# Design review: a minibinder against a Paenibacillus MORN repeat protein

The surface covered by this binder was mostly a run of β-strands and adjoining loops on a MORN repeat-containing protein from an unclassified Paenibacillus. Hydrophobic side chains lay among acidic and basic ones across the site. The target sequence may represent a single domain of the protein, and the binder was a 69-residue minibinder. All structures and binding effects described here were predicted by computation, and none was measured.

Target sequence: MNWGYSKQYSGDFIDGKRAGTGKYINEYVLEGERQKVVYSGAWKQDRMDGDGTLTRKATKEDGVVRMNEIQTGTFKNGSLLYGYDVIHAVADPDFSFSYRSNQETLQIMGGHENLKASLKQGTLFSIDYRKGSIRKSCSIFPADTKAAQREQDAALKYLQGIQTRLGPYMEEFERLSKQVPLK

Starting binder: RRRFFFDFDDDDSFAAAIPDLLAFASRFDDEDDAEDFAYFFYYRFRSEGGDADESALREVLRQVRRYFR

A model of the two together, with the target as the first chain:
Amino acid sequence: MNWGYSKQYSGDFIDGKRAGTGKYINEYVLEGERQKVVYSGAWKQDRMDGDGTLTRKATKEDGVVRMNEIQTGTFKNGSLLYGYDVIHAVADPDFSFSYRSNQETLQIMGGHENLKASLKQGTLFSIDYRKGSIRKSCSIFPADTKAAQREQDAALKYLQGIQTRLGPYMEEFERLSKQVPLK
Amino acid sequence: RRRFFFDFDDDDSFAAAIPDLLAFASRFDDEDDAEDFAYFFYYRFRSEGGDADESALREVLRQVRRYFR
Repeated sequence: MNWGYSKQYSGDFIDGKRAGTGKYINEYVLEGERQKVVYSGAWKQDRMDGDGTLTRKATKEDGVVRMNEIQTGTFKNGSLLYGYDVIHAVADPDFSFSYRSNQETLQIMGGHENLKASLKQGTLFSIDYRKGSIRKSCSIFPADTKAAQREQDAALKYLQGIQTRLGPYMEEFERLSKQVPLK
Repeated sequence: RRRFFFDFDDDDSFAAAIPDLLAFASRFDDEDDAEDFAYFFYYRFRSEGGDADESALREVLRQVRRYFR
């Protein structure tokens, strides 16, 4: 009757702590909405650590899915360190895409179709790219000052100029987006 | 300085971004749209294992609901 907390683990242990490879399911309620977190992958000392995949789904009381998320890559100390994080939510824009490696990050908010075309047209809700000391960020919202607006405009042009480098990340974002339906 | 709260600074926490979230959410005419936005913002910026982030989401939702009543 009451949806309470439920935690399940199936996998390896070393010295009484989760380790090796394992599957973890955590179910709980946040603000009346059921949350289900599933992780499959590597563990170290009771923490998600190593290669793995995590999904999270939030379901309203009426059964409608509010949010569906997939994270895949390298986990460290219980969180995603490198890889992809794709969130589909009941909102506008309805997707958040994140990629991280040891060299660069790319984050996009927008719809999930034709990300390359949206970058080319400058219609992404927001995009942020970082590599070393390079930081390029822009959104569809006007900046507070003319100087900040010029910085955003230049950032967009820079990102459009490196579409070949960003293409594979955007293709993977679109592929993963199909794994997080709201139905 | 970084005036749109969708500037993706990895160091920002959900709690630190709440004033900007509330300022933007108050521009919706519809409580449901404002709540949808607040949830999306939370999922986008939440910290792992963050009881503080969940408490902040509850407070934001309370303020949104109060504004539209």

In the starting model, the binder's second helix lay across the site, with F40 against target I87, A89, A91, F95, S96 and M109. Its third helix covered target L30 and E31. Its N-terminal loop ran past target R100, R130 and R135, and F24 in its first helix rested on target F141.

A script chose the mutations. Each step was made on the best design so far, called the template, and compared with it. Mutations always refer to binder residues.

## Step 1: D9N

D9N left the modelled interaction about as strong as before. In the binder's N-terminal loop, D9 had formed salt bridges with target R130 and R135. The neutral asparagine kept no steady contact, and binder F8 also came off target D128. Losing these ion pairs at little cost suggested that they contributed little, as is common where water competes for charged groups. The starting design remained the template.

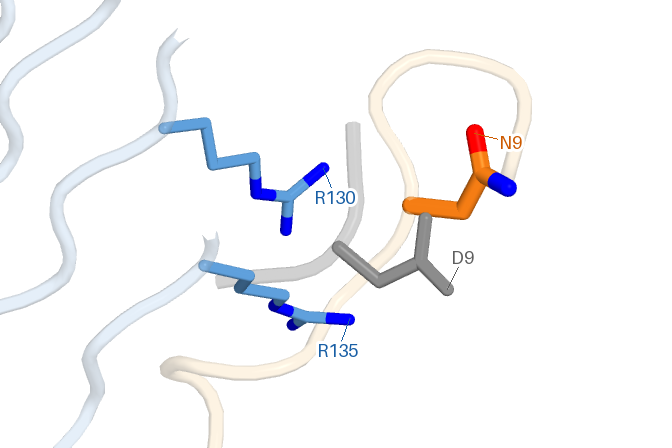
D9N beside target R130 and R135, with the old side chain in gray, the new one in orange and the target's residues in blue. In every panel, a dashed line is a polar contact in that particular model; a bond that most other predictions lack is treated as absent in the text.

## Step 2: F41M

F41M was computed to be favorable. F41, in the second helix, had made no lasting contact with the target, whereas methionine packed against target M109. A flexible, unbranched side chain could plausibly reach a surface that the rigid ring could not.

Elsewhere, binder D7 gained a salt bridge with target R130, F24 met target F125, and S47 hydrogen-bonded to target D85, while F8 left target Q107 and D128. The benefit may therefore have been partly indirect. The M41 design became the template.

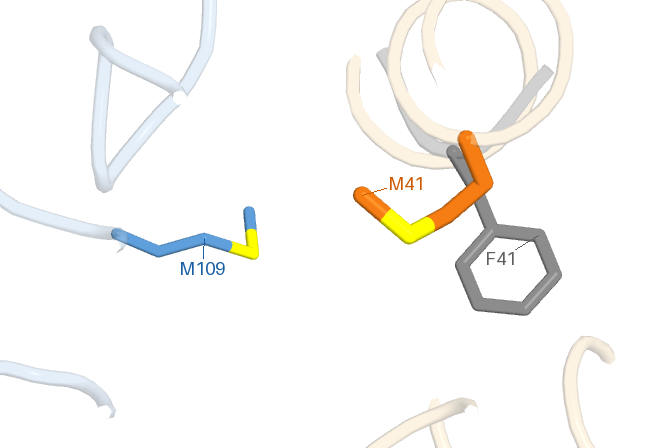
F41M shown with target M109.

## Step 3: D36N

The computed effect of D36N was neutral. D36, in the second helix, had formed a salt bridge with target R66 and lain against the target's loop residues V90 and A91. Asparagine replaced the salt bridge with a hydrogen bond and kept the V90 contact, though not the one with A91. In this setting an uncharged polar group apparently served R66 about as well as an acid. The template kept D36.

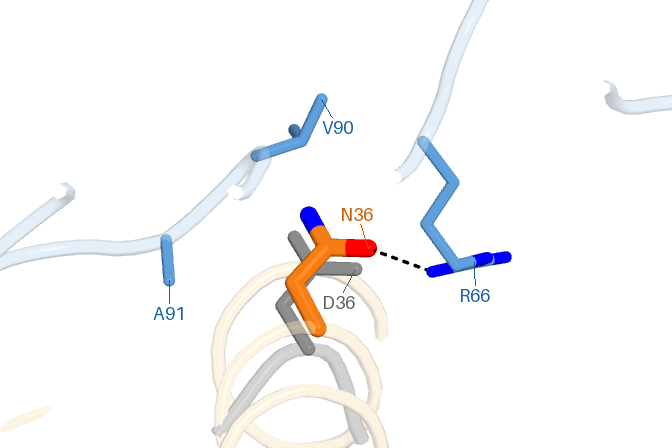
D36N with target R66, V90 and A91.

## Step 4: F4D

F4D made no appreciable difference to the modelled interaction. The loop residue F4 had only grazed target S137 and C138, and aspartate found no steady partner. So large a change in chemistry with so little effect suggested that position 4 lay outside the working interface. The mutation was not kept.

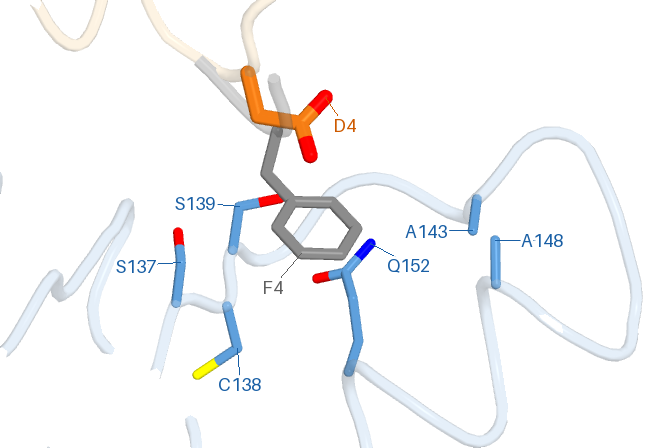
F4D and the target surface around S137, C138 and S139.

## Step 5: R46W

With R46W, predicted binding stayed about level. R46, in the second helix, had hydrogen-bonded to target Y28 and rested against target R56 despite their shared positive charge. Tryptophan removed that charge, kept a hydrogen bond to Y28 and packed on target V37, L54 and R56.

The binder also shifted on the target. Y43 gained contact with target A58 and R44 with target I87, and E48 exchanged its hydrogen bond to target Q107 for one to Y24. Binder D7 lost target R135, and S47 lost target D85. These losses may have offset the better local fit. The template was unchanged.

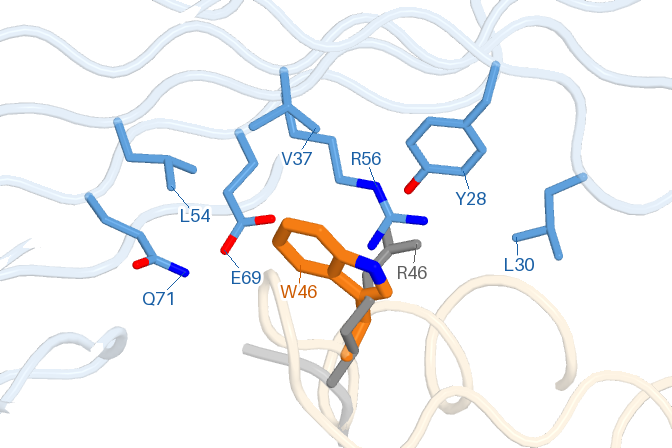
R46W among target Y28, V37, L54 and R56.

## Step 6: F5H/Y39E/Y42M

F5H/Y39E/Y42M was computed to be strongly unfavorable. The loop residue F5 had packed on target F125 and S126. In the second helix, Y39 had lain against target E33 and R66, and Y42 against target L30. The variant could not be placed reliably on the target, so its contacts were unknown.

A glutamate near E33 could have been repelled, and losing aromatic surface at positions 5 and 42 could have loosened the packing. With the mutations made together, no single one could be blamed. All were discarded.

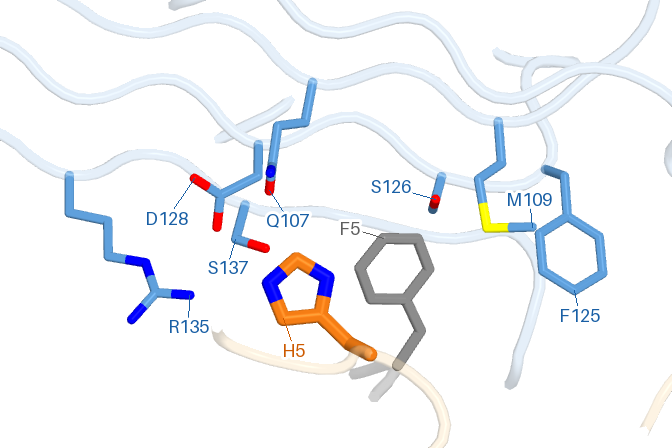
F5H near target F125 and S126, with the variant laid onto the template's pose.

## Step 7: R3W

R3W had essentially no computed effect. R3, near the binder's N terminus, had sat close to the like-charged target R135. Tryptophan removed that possible repulsion but made no stable contact, and binder F24 lost its packing on target F125. The repulsion was probably mild, or its relief was cancelled by the lost contact. R3 stayed in the template.

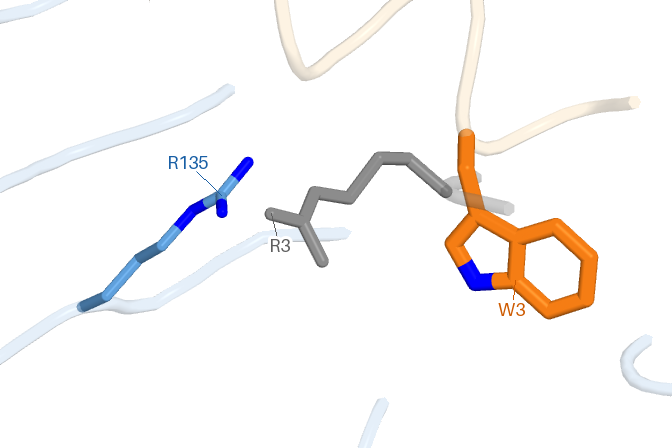
R3W near target R135.

## Step 8: F40Q

The modelled interaction became far weaker with F40Q. From the second helix, F40 had reached into a largely nonpolar patch formed by target I87, A89, A91, D94, F95, S96 and M109. With glutamine there, no dependable binding arrangement emerged.

Because this was a single mutation, it pointed directly to F40 as an anchor. An amide offers less nonpolar surface than a phenyl ring and is costly to bury without hydrogen-bond partners, which likely explained the loss. F40 was retained.

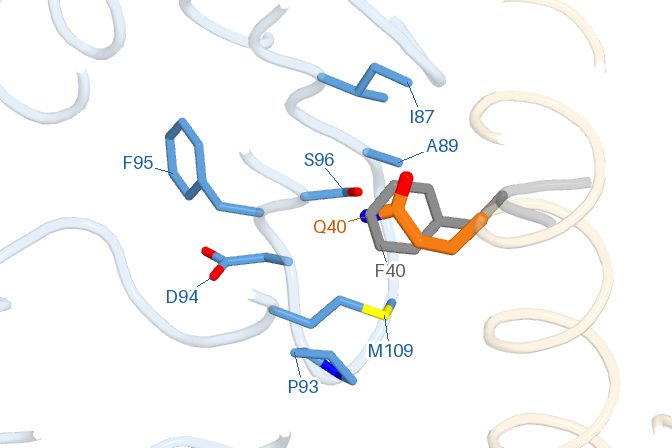
F40Q at the target patch that includes I87, A89, F95 and M109.

## Step 9: Y42Q/R46L/S47A

Y42Q/R46L/S47A made the modelled interaction much weaker. All three positions lay in the second helix. Y42 had covered target L30, R46 had hydrogen-bonded to target Y28 beside R56, and S47 had hydrogen-bonded to target D85. The variant's placement was too uncertain to reveal new contacts.

Neither leucine nor alanine can make side-chain hydrogen bonds, and glutamine would cover a leucine less well than tyrosine. Step 5 had shown that arginine itself was dispensable at 46, although tryptophan had preserved the bond to Y28. The individual costs remained unresolved, and the template stood.

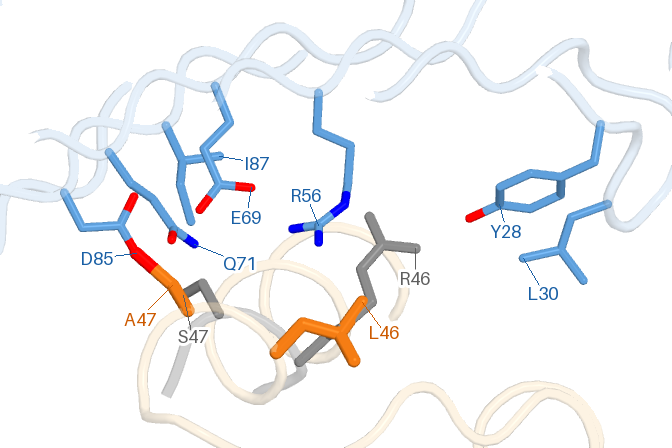
R46L and S47A with target Y28, R56, E69 and D85.

## Step 10: F5Y

Predicted binding was little changed by F5Y. The loop residue F5 had packed on target F125 and S126, while tyrosine touched only S126. Binder E48 also lost its hydrogen bond to target Q107. The added hydroxyl found no partner, and the contact between position 5 and F125 appeared expendable. The template kept phenylalanine.

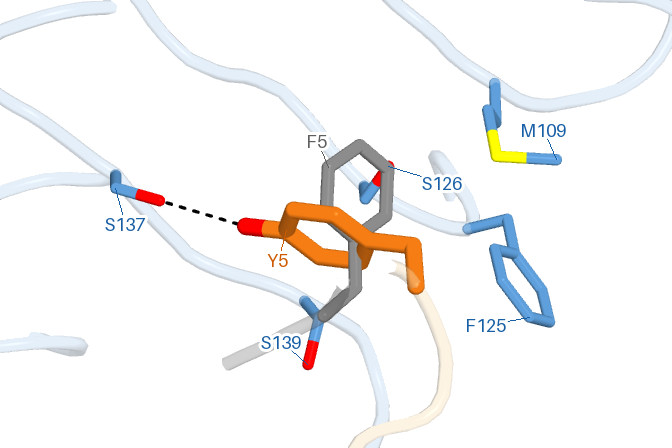
F5Y beside target F125 and S126.

## Step 11: D7F/D36N/Y39R

D7F/D36N/Y39R strengthened the modelled interaction. In the loop, D7 gave up salt bridges with target R130 and R135, and phenylalanine instead packed along target Q107, S126, I127 and D128. N36 hydrogen-bonded to target R66 in place of the salt bridge and still touched V90 and A91. Y39 had rested on target E33 and R66, whereas arginine formed a salt bridge with E33 and stayed against R66 despite the like charge. Binder F6 also gained packing on target F125 and F141, and D9 paired with target R135.

D36N alone had been neutral in step 3, which hinted that the ring at 7 or the new ion pair at 39 mattered more. Neither was tested alone, however, so the gain belonged to the combination. All three mutations entered the template.

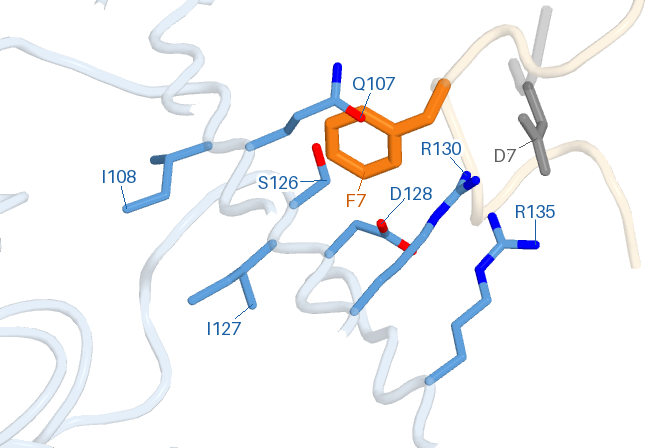
D7F with target Q107, S126, I127, D128, R130 and R135.

## Step 12: D9E

D9E was computed to be roughly neutral. Aspartate had paired with both target R130 and R135, while the longer glutamate paired only with R135. Together with step 1, this suggested that neither the charge nor the exact reach of this loop residue mattered much. D9 was left in place.

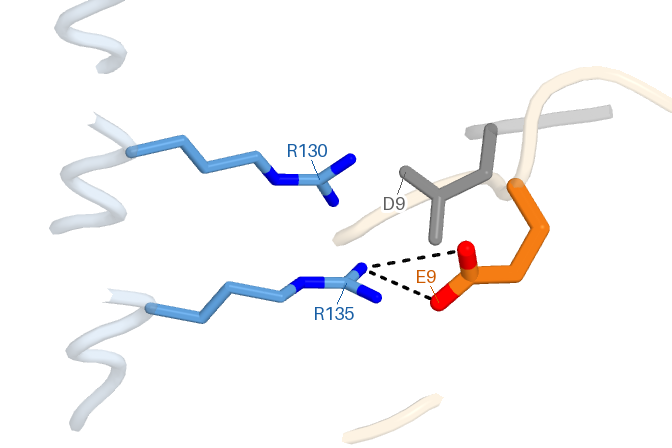
D9E with target R130 and R135.

## Step 13: L57R

L57R was computed to be highly unfavorable. L57, in the third helix, had packed against target L30 and E31, and the arginine variant yielded no trustworthy model of the complex. The nearby acid E31 might have seemed a natural partner for arginine, but the result suggested that nonpolar cover for L30 mattered more. The mutation could also have disturbed the packing of the binder's own helices. The template kept L57.

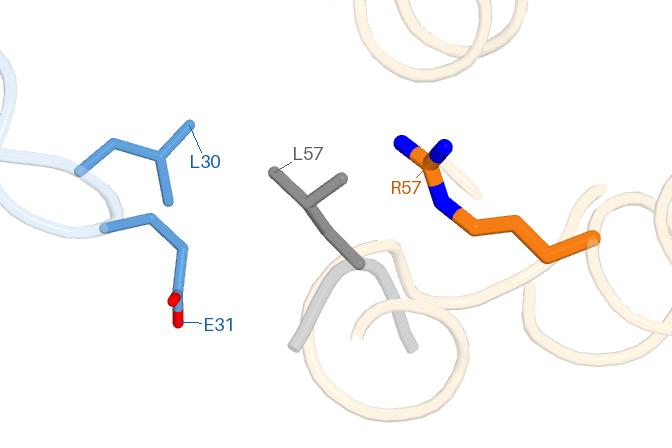
L57R near target L30 and E31, with the variant laid onto the template's pose.

## Step 14: Y43D

The modelled interaction grew stronger with Y43D. Y43, in the second helix, had packed on target R66 and M67. Aspartate kept the M67 contact and formed a salt bridge with R66. Binder N36 moved its hydrogen bond from R66 to target K60, R39 gained packing on target E33, and F6 lost contact with target F141.

Since step 11, R66 had faced the positive R39 without an acid at position 36. D43 plausibly restored a counter-charge where it was useful, so its benefit may have depended on those earlier mutations. This design became the template.

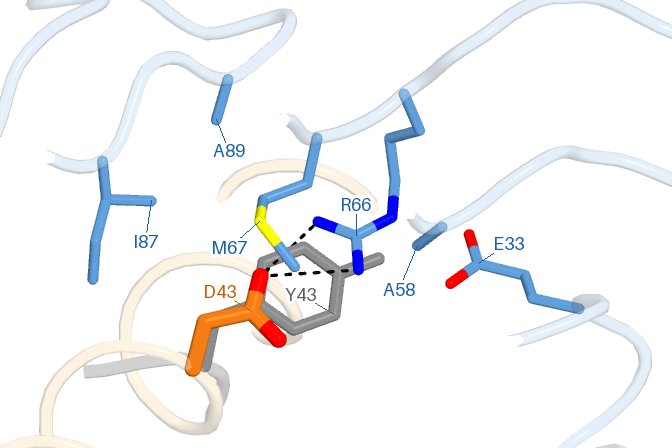
Y43D with target R66, M67 and neighboring residues.

## Step 15: N36D

N36D, a return to the starting residue, was computed to be unfavorable. Asparagine had hydrogen-bonded to target K60 and packed on R66 and V90. Aspartate lost those contacts and touched only target A91, without recovering its earlier salt bridge to R66.

The two residues had been interchangeable in step 3, so the surroundings evidently mattered. With D43 now paired to R66, a second acid may have had little to gain there while still being costly to strip of water. N36 was retained.

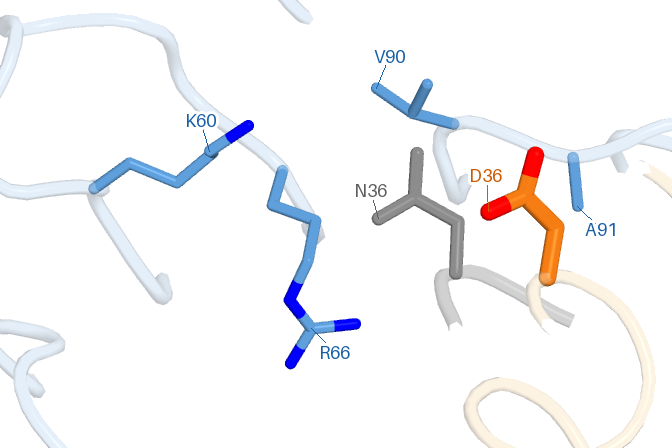
N36D with target K60, R66, V90 and A91.

## Step 16: F4D/F5P/Y42H

F4D/F5P/Y42H weakened the modelled interaction. Neither loop phenylalanine had held a steady contact in this template. After mutation, D4 just brushed target S139 and P5 had no stable partner. In the second helix, Y42 had packed on target L30, which histidine scarcely reached.

The binder shifted as well. F6 regained target F141, and D43 added a backbone hydrogen bond to target R56 and contact with I87, while F24 lost target F125 and S47 lost its hydrogen bond to target E69. F4D had been neutral on an earlier template, making reduced cover of L30 or a proline-constrained loop likelier causes, though neither was isolated. The mutations were not kept.

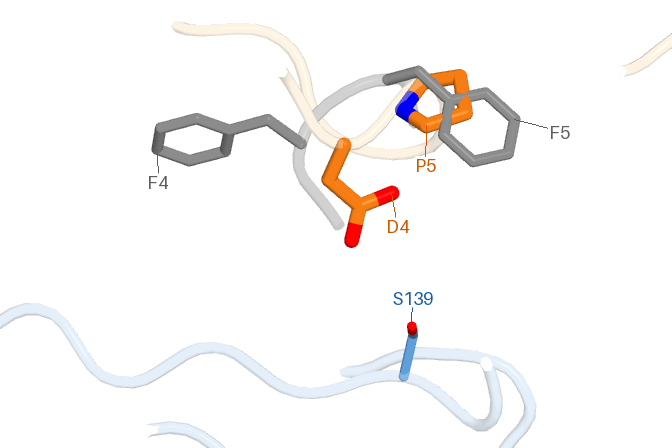
F4D and F5P near target S139.

## The resulting design

The best design was the one from step 14, carrying D7F/D36N/Y39R/F41M/Y43D. Its modelled interaction was far stronger than that of the starting binder, and its interface was predicted with confidence.

Final binder: RRRFFFFFDDDDSFAAAIPDLLAFASRFDDEDDAENFARFMYDRFRSEGGDADESALREVLRQVRRYFR

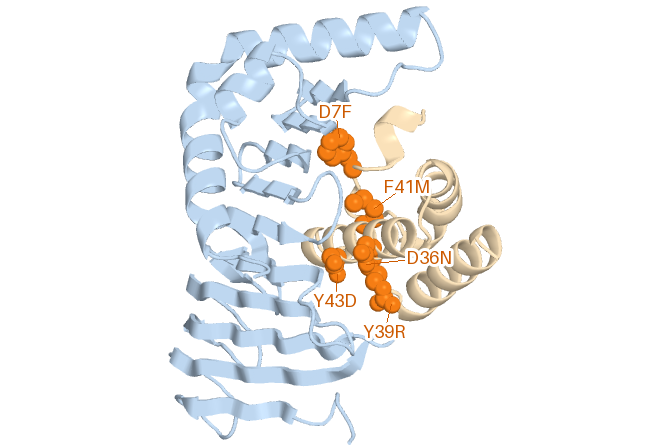
The final complex, with the target in pale blue, the binder in pale orange and the side chains that differ from the start as orange spheres.

## What this target wants from a binder

The predictions favored nonpolar anchors on the second and third helices. Binder position 40 called for a large hydrophobic side chain against target I87, A89, F95 and M109, and methionine at 41 extended the packing on M109. Leucine at 57 covered target L30 and E31, alongside R58, which paired with E31. Tyrosine at 42 also covered L30 and appeared worth keeping, although its unfavorable replacements all came with other mutations.

Around target E33, K60 and R66, the predictions favored a matched polar set: arginine at 39 for E33, aspartate at 43 for R66, and neutral asparagine at 36 for K60. In the loop, the best model placed phenylalanine at 7 along target Q107 and S126 to D128. The evidence for F7 and R39 came only from their joint introduction with N36.

Positions 3, 4, 5 and 9 tolerated the single mutations tried with no computed gain, as did tryptophan at 46. The predictions argued against a polar residue such as glutamine at 40, a charge such as arginine at 57, and aspartate at 36 once R39 and D43 were in place.